Nanobody design against a Halomonas nuclear transport factor 2 family protein

The target was a nuclear transport factor 2 family protein from Halomonas, or possibly one domain of it. The site lay where a helix, several strands and neighbouring loops came together, and the binder was a nanobody (VHH). All structures and outcomes described here were predicted by computation, and none was measured in an experiment.

Target sequence: MVRDQRALIDQYVNAYNAFDIEGMLAPLHDDVEFSSVRRGERNAHVRGQTQFRHLAEHAKRLFSSRQLRVLRYDLDQTPASVDVRFCGVLEFDMPDGPRQGETVEFEGRSEFTFQEGLIRRIIDIS

Starting nanobody: QVQLVESGGGLVQPGGRLRLSCAASGFRLIMAVLQWYRQSPGTERELVAAIYSGGDFTDYGDSVKGRFTISRDNAKTTVYLEMNSLKPEDTATYYCSADMFIRYYWGRGTQVTVSS

Here is the predicted structure of the unmutated complex.
């Protein structure tokens, strides 16, 4: 149901913002897939909760604070998607900047597929 | 400048062994998820192995689990892929990558060919 899909996405996003890895995993299917696509090229791809957990733990350490804000939900289509704005304060220097303590902001889009009442696939597009 | 340079590829017979190296510079290894991917003609890149920062956790694609080992040497800033019991299906270009969340870096690749 569409209402269940929104609840799963909100649960995931709220856990992300709370730095709550277990909360992020809770709405995920055992066989969850995650991909990141940047400028049309797939950069990251993990499968299963174990791989997802480790990627999420890595990403958590990159920021001293972070917020993923949903700007718009498009849930009446397949794949379902959300437009998001990310804002985070870096915990380390990037090689070419920005520096530790600086804010990173960008907008993106996340596509969600569902199976068995759980999130089966996430594709982050930026 | 971030650089990732793969080496150690070559032609090997089935059942053989190879060790790939990825020389990394311009960043601290612990700040990235370090990965090996491979791609055969006509297919999409597939994850072969990953080593996660800070946790010493490694993970592998199903087709290579038990045969391949990823490791890193922080002092030499190098990532390795030990490949044992090689099969014709392992023939591909192998790429080293570094995922730093807001930036993602790729090496140019090294060819591995498993053929009699």
């Amino acid at each position: 149901m569409v209402r269940d899909q929104r609840a799963l996405i909100d649960q995931y996003v709220n856990a992300y913002n709370a730095f709550d890895i277990e909360g992020m995993l809770a709405p995920l299917h055992d066989d969850v897939e995650f991909s990141s696509v940047r400028r049309g090229e797939r950069n990251a791809h993990v499968r299963g909760q174990t791989q997802f957990r480790h990627l999420a733990e890595h990403a958590k350490r990159l920021f001293s604070s972070r917020q993923l804000r949903v700007l718009r939900y498009d849930l009446d289509q397949t794949p379902a998607s959300v437009d998001v704005r990310f804002c985070g304060v870096l915990e380390f220097d990037m090689p070419d900047g920005p520096r530790q303590g600086e804010t990173v902001e960008f907008e993106g889009r996340s596509e969600f597929t569902f199976q068995e009442g759980l999130i089966r696939r996430i594709i982050d597009i930026s | 400048q971030v650089q990732l340079v793969e080496s150690g590829g070559g032609l090997v017979q089935p059942g053989g062994r190879l060790r790939l190296s990825c020389a990394a510079s311009g960043f601290r290894l612990i700040m990235a998820v370090l990965q090996w991917y491979r791609q055969s003609p006509g297919t999409e890149r597939e994850l072969v192995a990953a080593i996660y920062s800070g946790g010493d956790f490694t993970d592998y694609g199903d087709s290579v689990k038990g045969r391949f080992t990823i490791s890193r040497d922080n002092a030499k800033t190098t990532v390795y892929l030990e490949m044992n019991s090689l099969k014709p299906e392992d023939t591909a270009t192998y790429y080293c990558s570094a995922d730093m969340f807001i930036r993602y870096y790729w090496g140019r690749g090294t060819q591995v060919t498993v053929s009699s």

Residues are numbered sequentially along each chain, without an antibody numbering scheme. On the target, the helix presented His54, Leu55, His58 and Leu62, the strands Arg38, Asn43 and Phe86, and the loops Phe63, Phe92, Met94 and Pro95. The nanobody began with CDR1 and CDR2 mainly against the helix and CDR3 reaching the strands and loops. Each round was made on, and compared with, the best design so far.

Round 1. Tyrosine in place of Phe101, in the binder's CDR3, was predicted to be tolerated. The phenylalanine had rested against the target's Leu62, Phe63 and Phe86, with a backbone hydrogen bond to Arg38. Tyrosine kept those hydrophobic neighbours, reached Ala59 and hydrogen-bonded to Tyr16, but the Arg38 bond went, as did one from the binder's Ser53 to the target's His58. The pocket apparently had room for a hydroxyl without rewarding it, and Phe101 stayed.

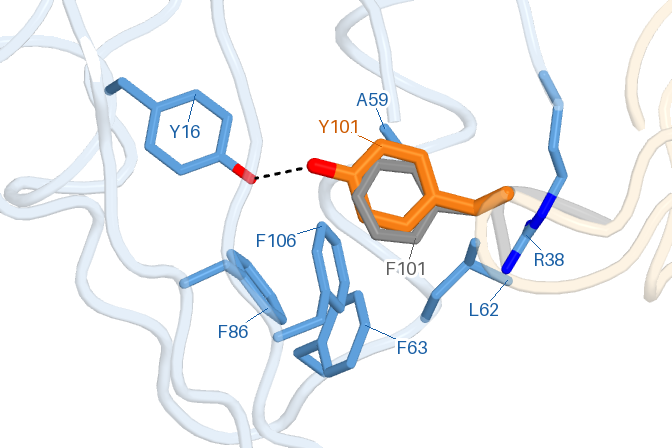
Tyrosine in place of Phe101 near the target's Tyr16, Leu62, Phe63 and Phe86, with the old side chain gray, the new one orange and target residues blue. The close-ups each come from a single predicted structure, whose polar contacts are dashed; some don't hold up in repeat predictions, and the text doesn't count them.

Round 2. Leucine in place of Met100, also in CDR3, gave a predicted gain. Methionine had lain across the target's Phe92, Met94 and Pro95, whereas leucine settled on Met94 and Pro95. Elsewhere, the binder's Met31 and Ser53 gained backbone hydrogen bonds to the target's His58, and its Asp59 bonded to His54. A shorter, less flexible hydrophobic side chain may have suited this greasy loop while letting the nanobody sit better on the helix. Leu100 was carried forward.

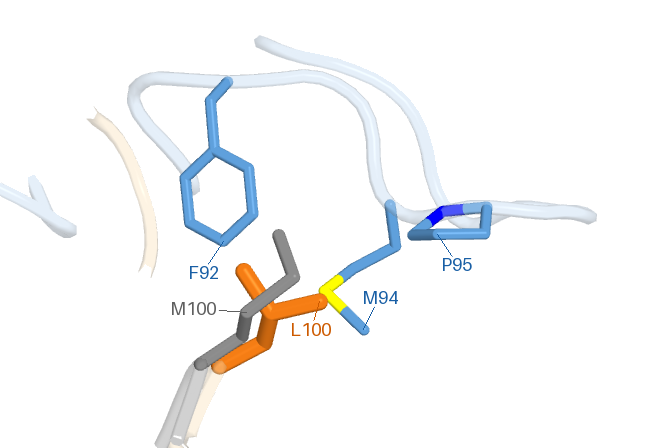
Leucine in place of Met100, beside the target's Phe92, Met94 and Pro95.

Round 3. With lysine in place of Tyr105, at the end of CDR3, predicted affinity decreased. Tyrosine had only grazed the target's Pro95, and lysine found no lasting partner. Hydrogen bonds from the binder's Ser53 backbone to His58 and from its Arg103 to the target's Gly97 backbone also disappeared. So light a contact hardly explained the loss, and the ring may have been supporting the shape of CDR3. The swap was dropped.

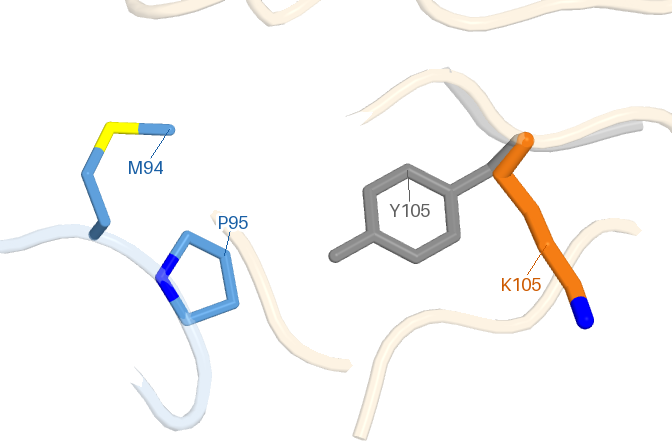
Lysine in place of Tyr105, near the target's Met94 and Pro95.

Round 4. Methionine in place of Phe101, together with lysine in place of Arg103, was predicted to diminish binding. Methionine kept the target's Leu62 and Phe63 and added Ala59, but lost Phe86 and Phe106, which the ring had touched in the best design so far. Lysine retained arginine's contact with the target's Met94 and its bond to the Gly97 backbone, but not the bond to Pro95. Removing a ring from an aromatic pocket was a plausible cause, although the two CDR3 swaps could not be separated. Neither was kept.

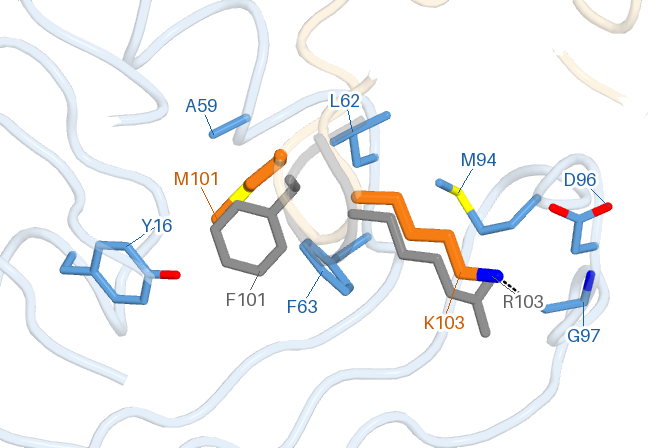
Methionine in place of Phe101 and lysine in place of Arg103, with the target's Leu62, Phe63, Met94 and Gly97.

Round 5. Asparagine in place of Gln35, at the end of CDR1, left predicted affinity about the same. Glutamine had brushed the target's Asn43, and the shorter amide fell out of steady contact, so little seemed to be at stake. The binder's Ser53 again lost its backbone bond to His58, which suggested that this bond alone did not decide outcomes. Gln35 remained.

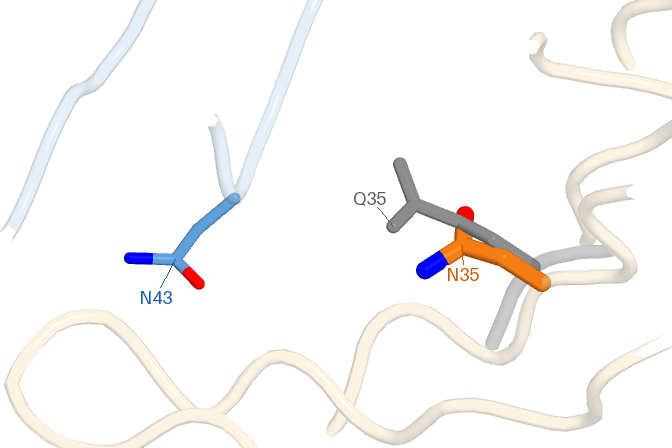
Asparagine in place of Gln35, near the target's Asn43.

Round 6. Isoleucine in place of the binder's Tyr105 was predicted to be damaging. Like lysine, it gave up the faint contact with the target's Pro95. The binder's Asp59 and Asp99 gained hydrogen bonds to Gln51 and His58 respectively, but Ser53 let go of His58, and a salt bridge from the framework's Glu44 to the target's Arg42 broke. Since both a charged and a hydrophobic replacement fared worse, the tyrosine itself seemed to matter, perhaps in positioning the loop. It was retained.

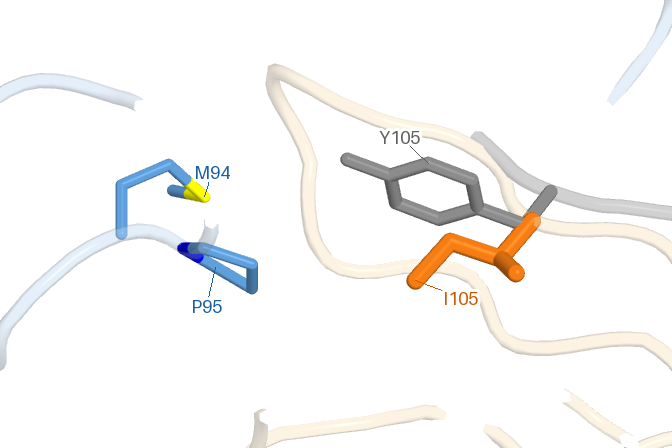
Isoleucine in place of Tyr105, near the target's Met94 and Pro95.

Round 7. Alanine in place of Phe57 in CDR2, combined with glycine in place of Tyr104 in CDR3, was predicted to boost binding. Alanine still met the target's His54, as the ring had. Tyrosine had covered the target's Asn43 and Ala44 and bonded to the Asn43 backbone, while glycine only skimmed Asn43. The binder's Asp99 now lay against Asn43 and its Ile102 reached Leu90, although the Glu44 salt bridge was lost. Shedding bulk may have let the loops settle differently, but neither swap could be credited alone. Both were carried forward.

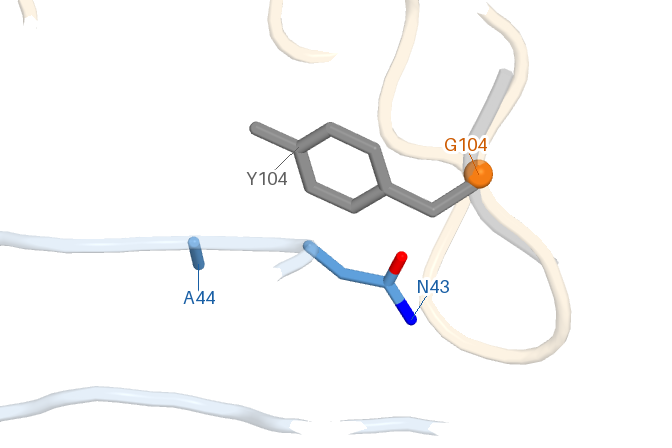
Glycine in place of Tyr104, beside the target's Asn43 and Ala44.

Round 8. Predicted affinity increased with phenylalanine in place of Asp99, in CDR3. Aspartate had leaned only on the target's Asn43, whereas the ring spanned Ser36, Asn43 and Ala44 on the strands and Leu55 on the helix. The binder's Gln35 and Tyr37 gained hydrogen bonds to the backbones of Asn43 and His45, and Glu44 recovered its salt bridge. Filling this uncharged space with a ring, instead of a carboxylate that is costly to bury, probably outweighed the contacts that Phe101 lost with the target's Leu62, and Ile102 with Leu90 and Met94. Phe99 joined the best design so far.

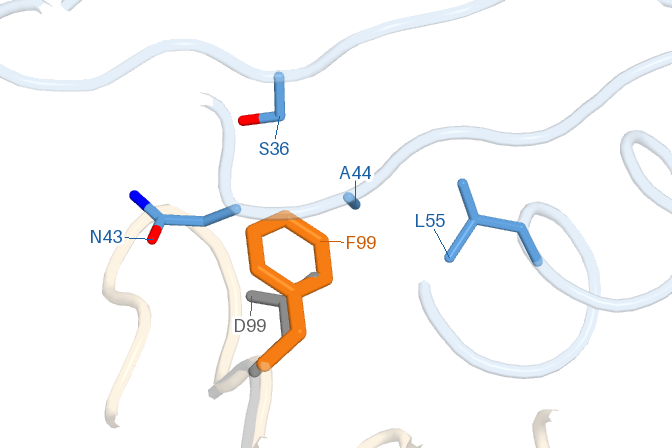
Phenylalanine in place of Asp99, among the target's Ser36, Asn43, Ala44 and Leu55.

Round 9. Alanine in place of Phe99 and aspartate in place of Arg103 together produced a predicted loss. Of the ring's contacts, alanine preserved only a slight touch on the target's Asn43. Arginine had met the target's Met94 and bonded to the Pro95 and Gly97 backbones, while sitting near the like-charged Arg38; aspartate exchanged all this for a salt bridge to Arg38. The binder's Met31 and Tyr37 also lost hydrogen bonds. Emptying the space filled in round 8 was the likelier cause, though this pair alone could not establish it. Both swaps were discarded.

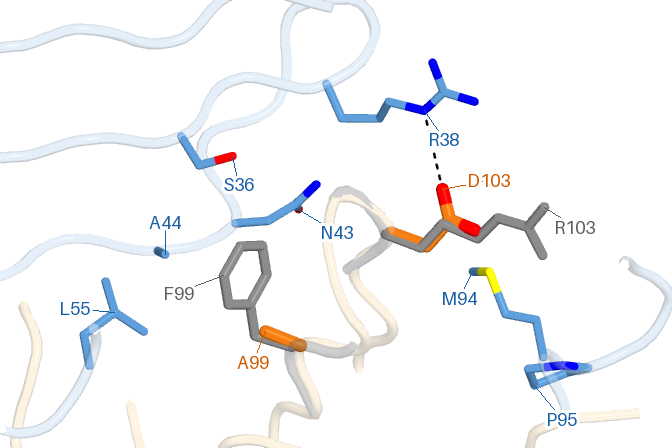
Alanine in place of Phe99 and aspartate in place of Arg103, with the target's Arg38, Asn43, Leu55 and Met94.

Round 10. Asparagine in place of Met31, in CDR1, made no clear difference to predicted binding. It kept methionine's backbone bond to the target's His58 and its contact with Phe92, but no longer reached Leu62. A backbone bond needs no particular side chain, which may explain why a polar residue could stand in. Met31 stayed.

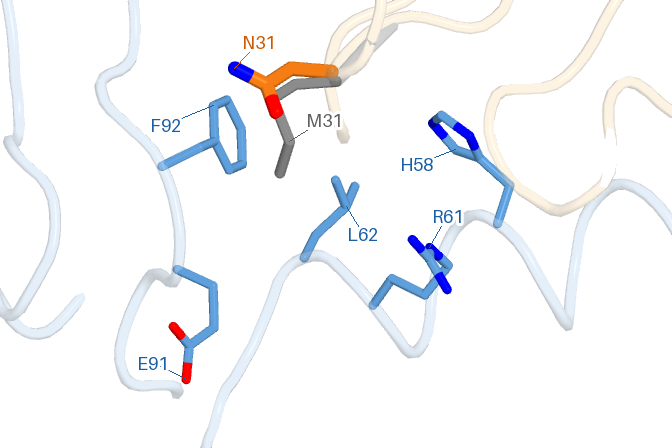
Asparagine in place of Met31, near the target's His58, Leu62 and Phe92.

Round 11. Histidine in place of Tyr52, in CDR2, was predicted to be tolerated. Tyrosine had lain along the target's helix on His54, Leu55 and His58, and histidine held on to all but His58. A smaller flat ring seemed sufficient for this surface but offered no advantage, so Tyr52 was kept.

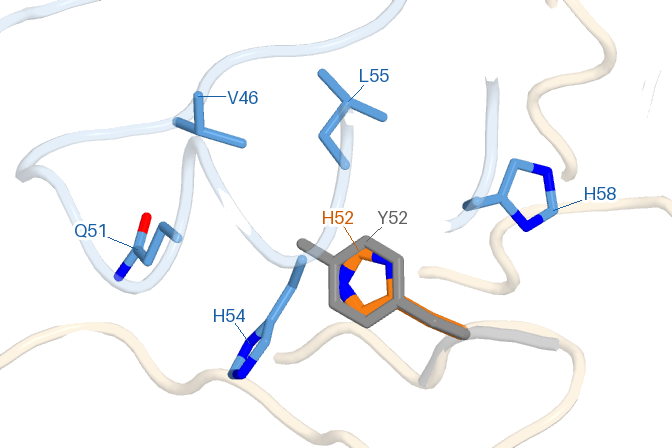
Histidine in place of Tyr52, against the target's His54, Leu55 and His58.

Round 12. A predicted loss followed from tyrosine in place of Val33, in CDR1. Valine had touched only the target's His58, while tyrosine added Val46, Leu55 and a backbone hydrogen bond to His58. Its binder neighbours suffered, however: Met31 and Ser53 lost their backbone bonds to His58, and Tyr52 came off Leu55. The large ring probably crowded an already fitted patch, and Val33 remained.

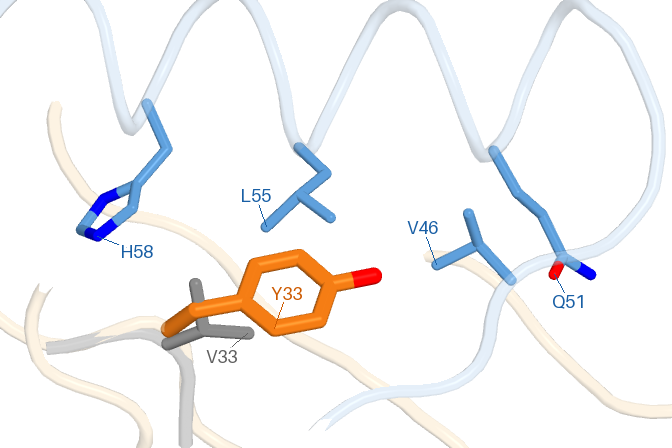
Tyrosine in place of Val33, near the target's Val46, Leu55 and His58.

Round 13. Threonine in place of both Val33 and Tyr52 brought a large predicted loss. Both binder positions left the target's His58, with Thr33 just grazing Leu55 and Thr52 keeping only His54. The binder's Met31 lost its bond to His58, Gln35 switched from the target's Asn43 to His45, and the Glu44 salt bridge gave way to new polar contacts with the target's Arg47. These changes suggested that the nanobody shifted once small polar residues left the helix poorly covered. Each swap's share was unknown, and neither was adopted.

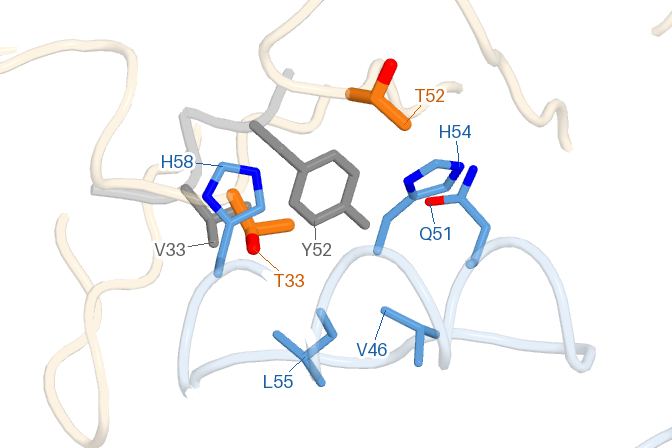
Threonine in place of both Val33 and Tyr52, with the target's His54, Leu55 and His58.

Round 14. Threonine in place of Ile102, in CDR3, was predicted to be neutral. Isoleucine had pressed against the target's Arg38 and Phe106, whereas threonine made only glancing contact with these and with Ser36, Asn43 and Ser126. The binder's Arg103 moved against Arg38, and Glu44 lost its salt bridge. These partly polar surroundings seemed to accept either branched side chain, and Ile102 stayed.

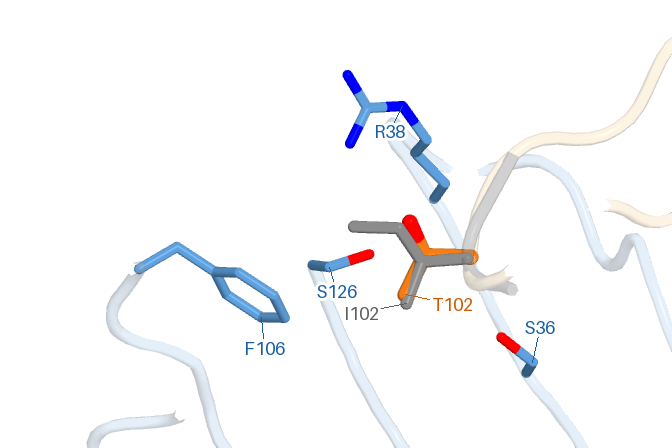
Threonine in place of Ile102, near the target's Ser36, Arg38, Phe106 and Ser126.

Round 15. Aspartate in place of the binder's Arg103, this time alone, left predicted affinity essentially unchanged. As in round 9, a salt bridge to the target's Arg38 replaced both the like-charge pairing and arginine's contacts with Met94, Pro95 and Gly97. The two arrangements appeared to be worth about the same, which pointed to the removal of Phe99 as the main cost in that earlier round. Arg103 was retained.

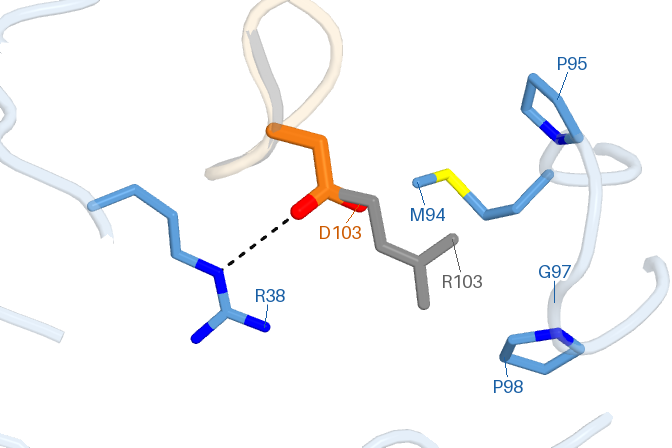
Aspartate in place of Arg103, with the target's Arg38, Met94, Pro95 and Gly97.

The best design overall was the one from round 8, carrying Ala57, Phe99, Leu100 and Gly104. It showed a large predicted gain over the starting nanobody, and its interface was modelled with confidence.

Final nanobody: QVQLVESGGGLVQPGGRLRLSCAASGFRLIMAVLQWYRQSPGTERELVAAIYSGGDATDYGDSVKGRFTISRDNAKTTVYLEMNSLKPEDTATYYCSAFLFIRGYWGRGTQVTVSS

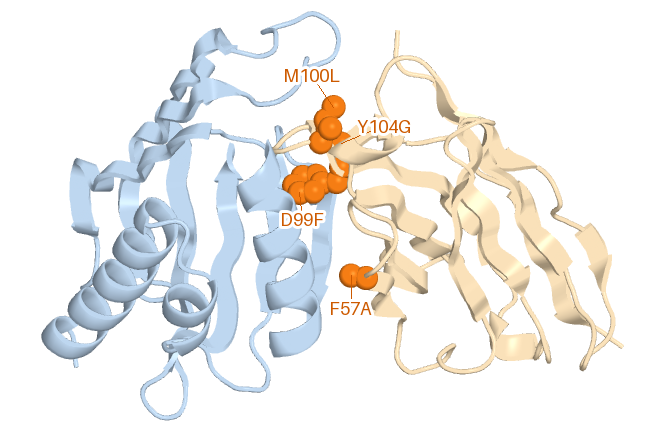
The final complex, with the target pale blue, the binder pale orange and the side chains that differ from the start shown as orange spheres.

For this target, the predictions favored a hydrophobic run in CDR3. That meant phenylalanine at binder position 99 between the target's strands and Leu55, leucine at 100 against the Phe92 to Pro95 loop, and an aromatic ring at 101 among Phe63, Phe86 and Phe106. Along the helix from His54 to His58, they favored a compact valine at binder position 33 and a ring at 52. Polar contacts completed the modelled interface, with the binder's Ser53 and Asp59 on the helix and its Gln35, Tyr37, Glu44 and Arg45 along the target's strand from Glu41 to His45. Small residues at binder positions 57 and 104 were favored as a pair, while 31, 102 and 103 each accepted quite different chemistry without improving. The predictions argued against alanine or aspartate at 99, a bulky ring at 33, threonine at 33 and 52 together, methionine at 101 paired with lysine at 103, and lysine or isoleucine in place of Tyr105, however lightly that tyrosine touched the target.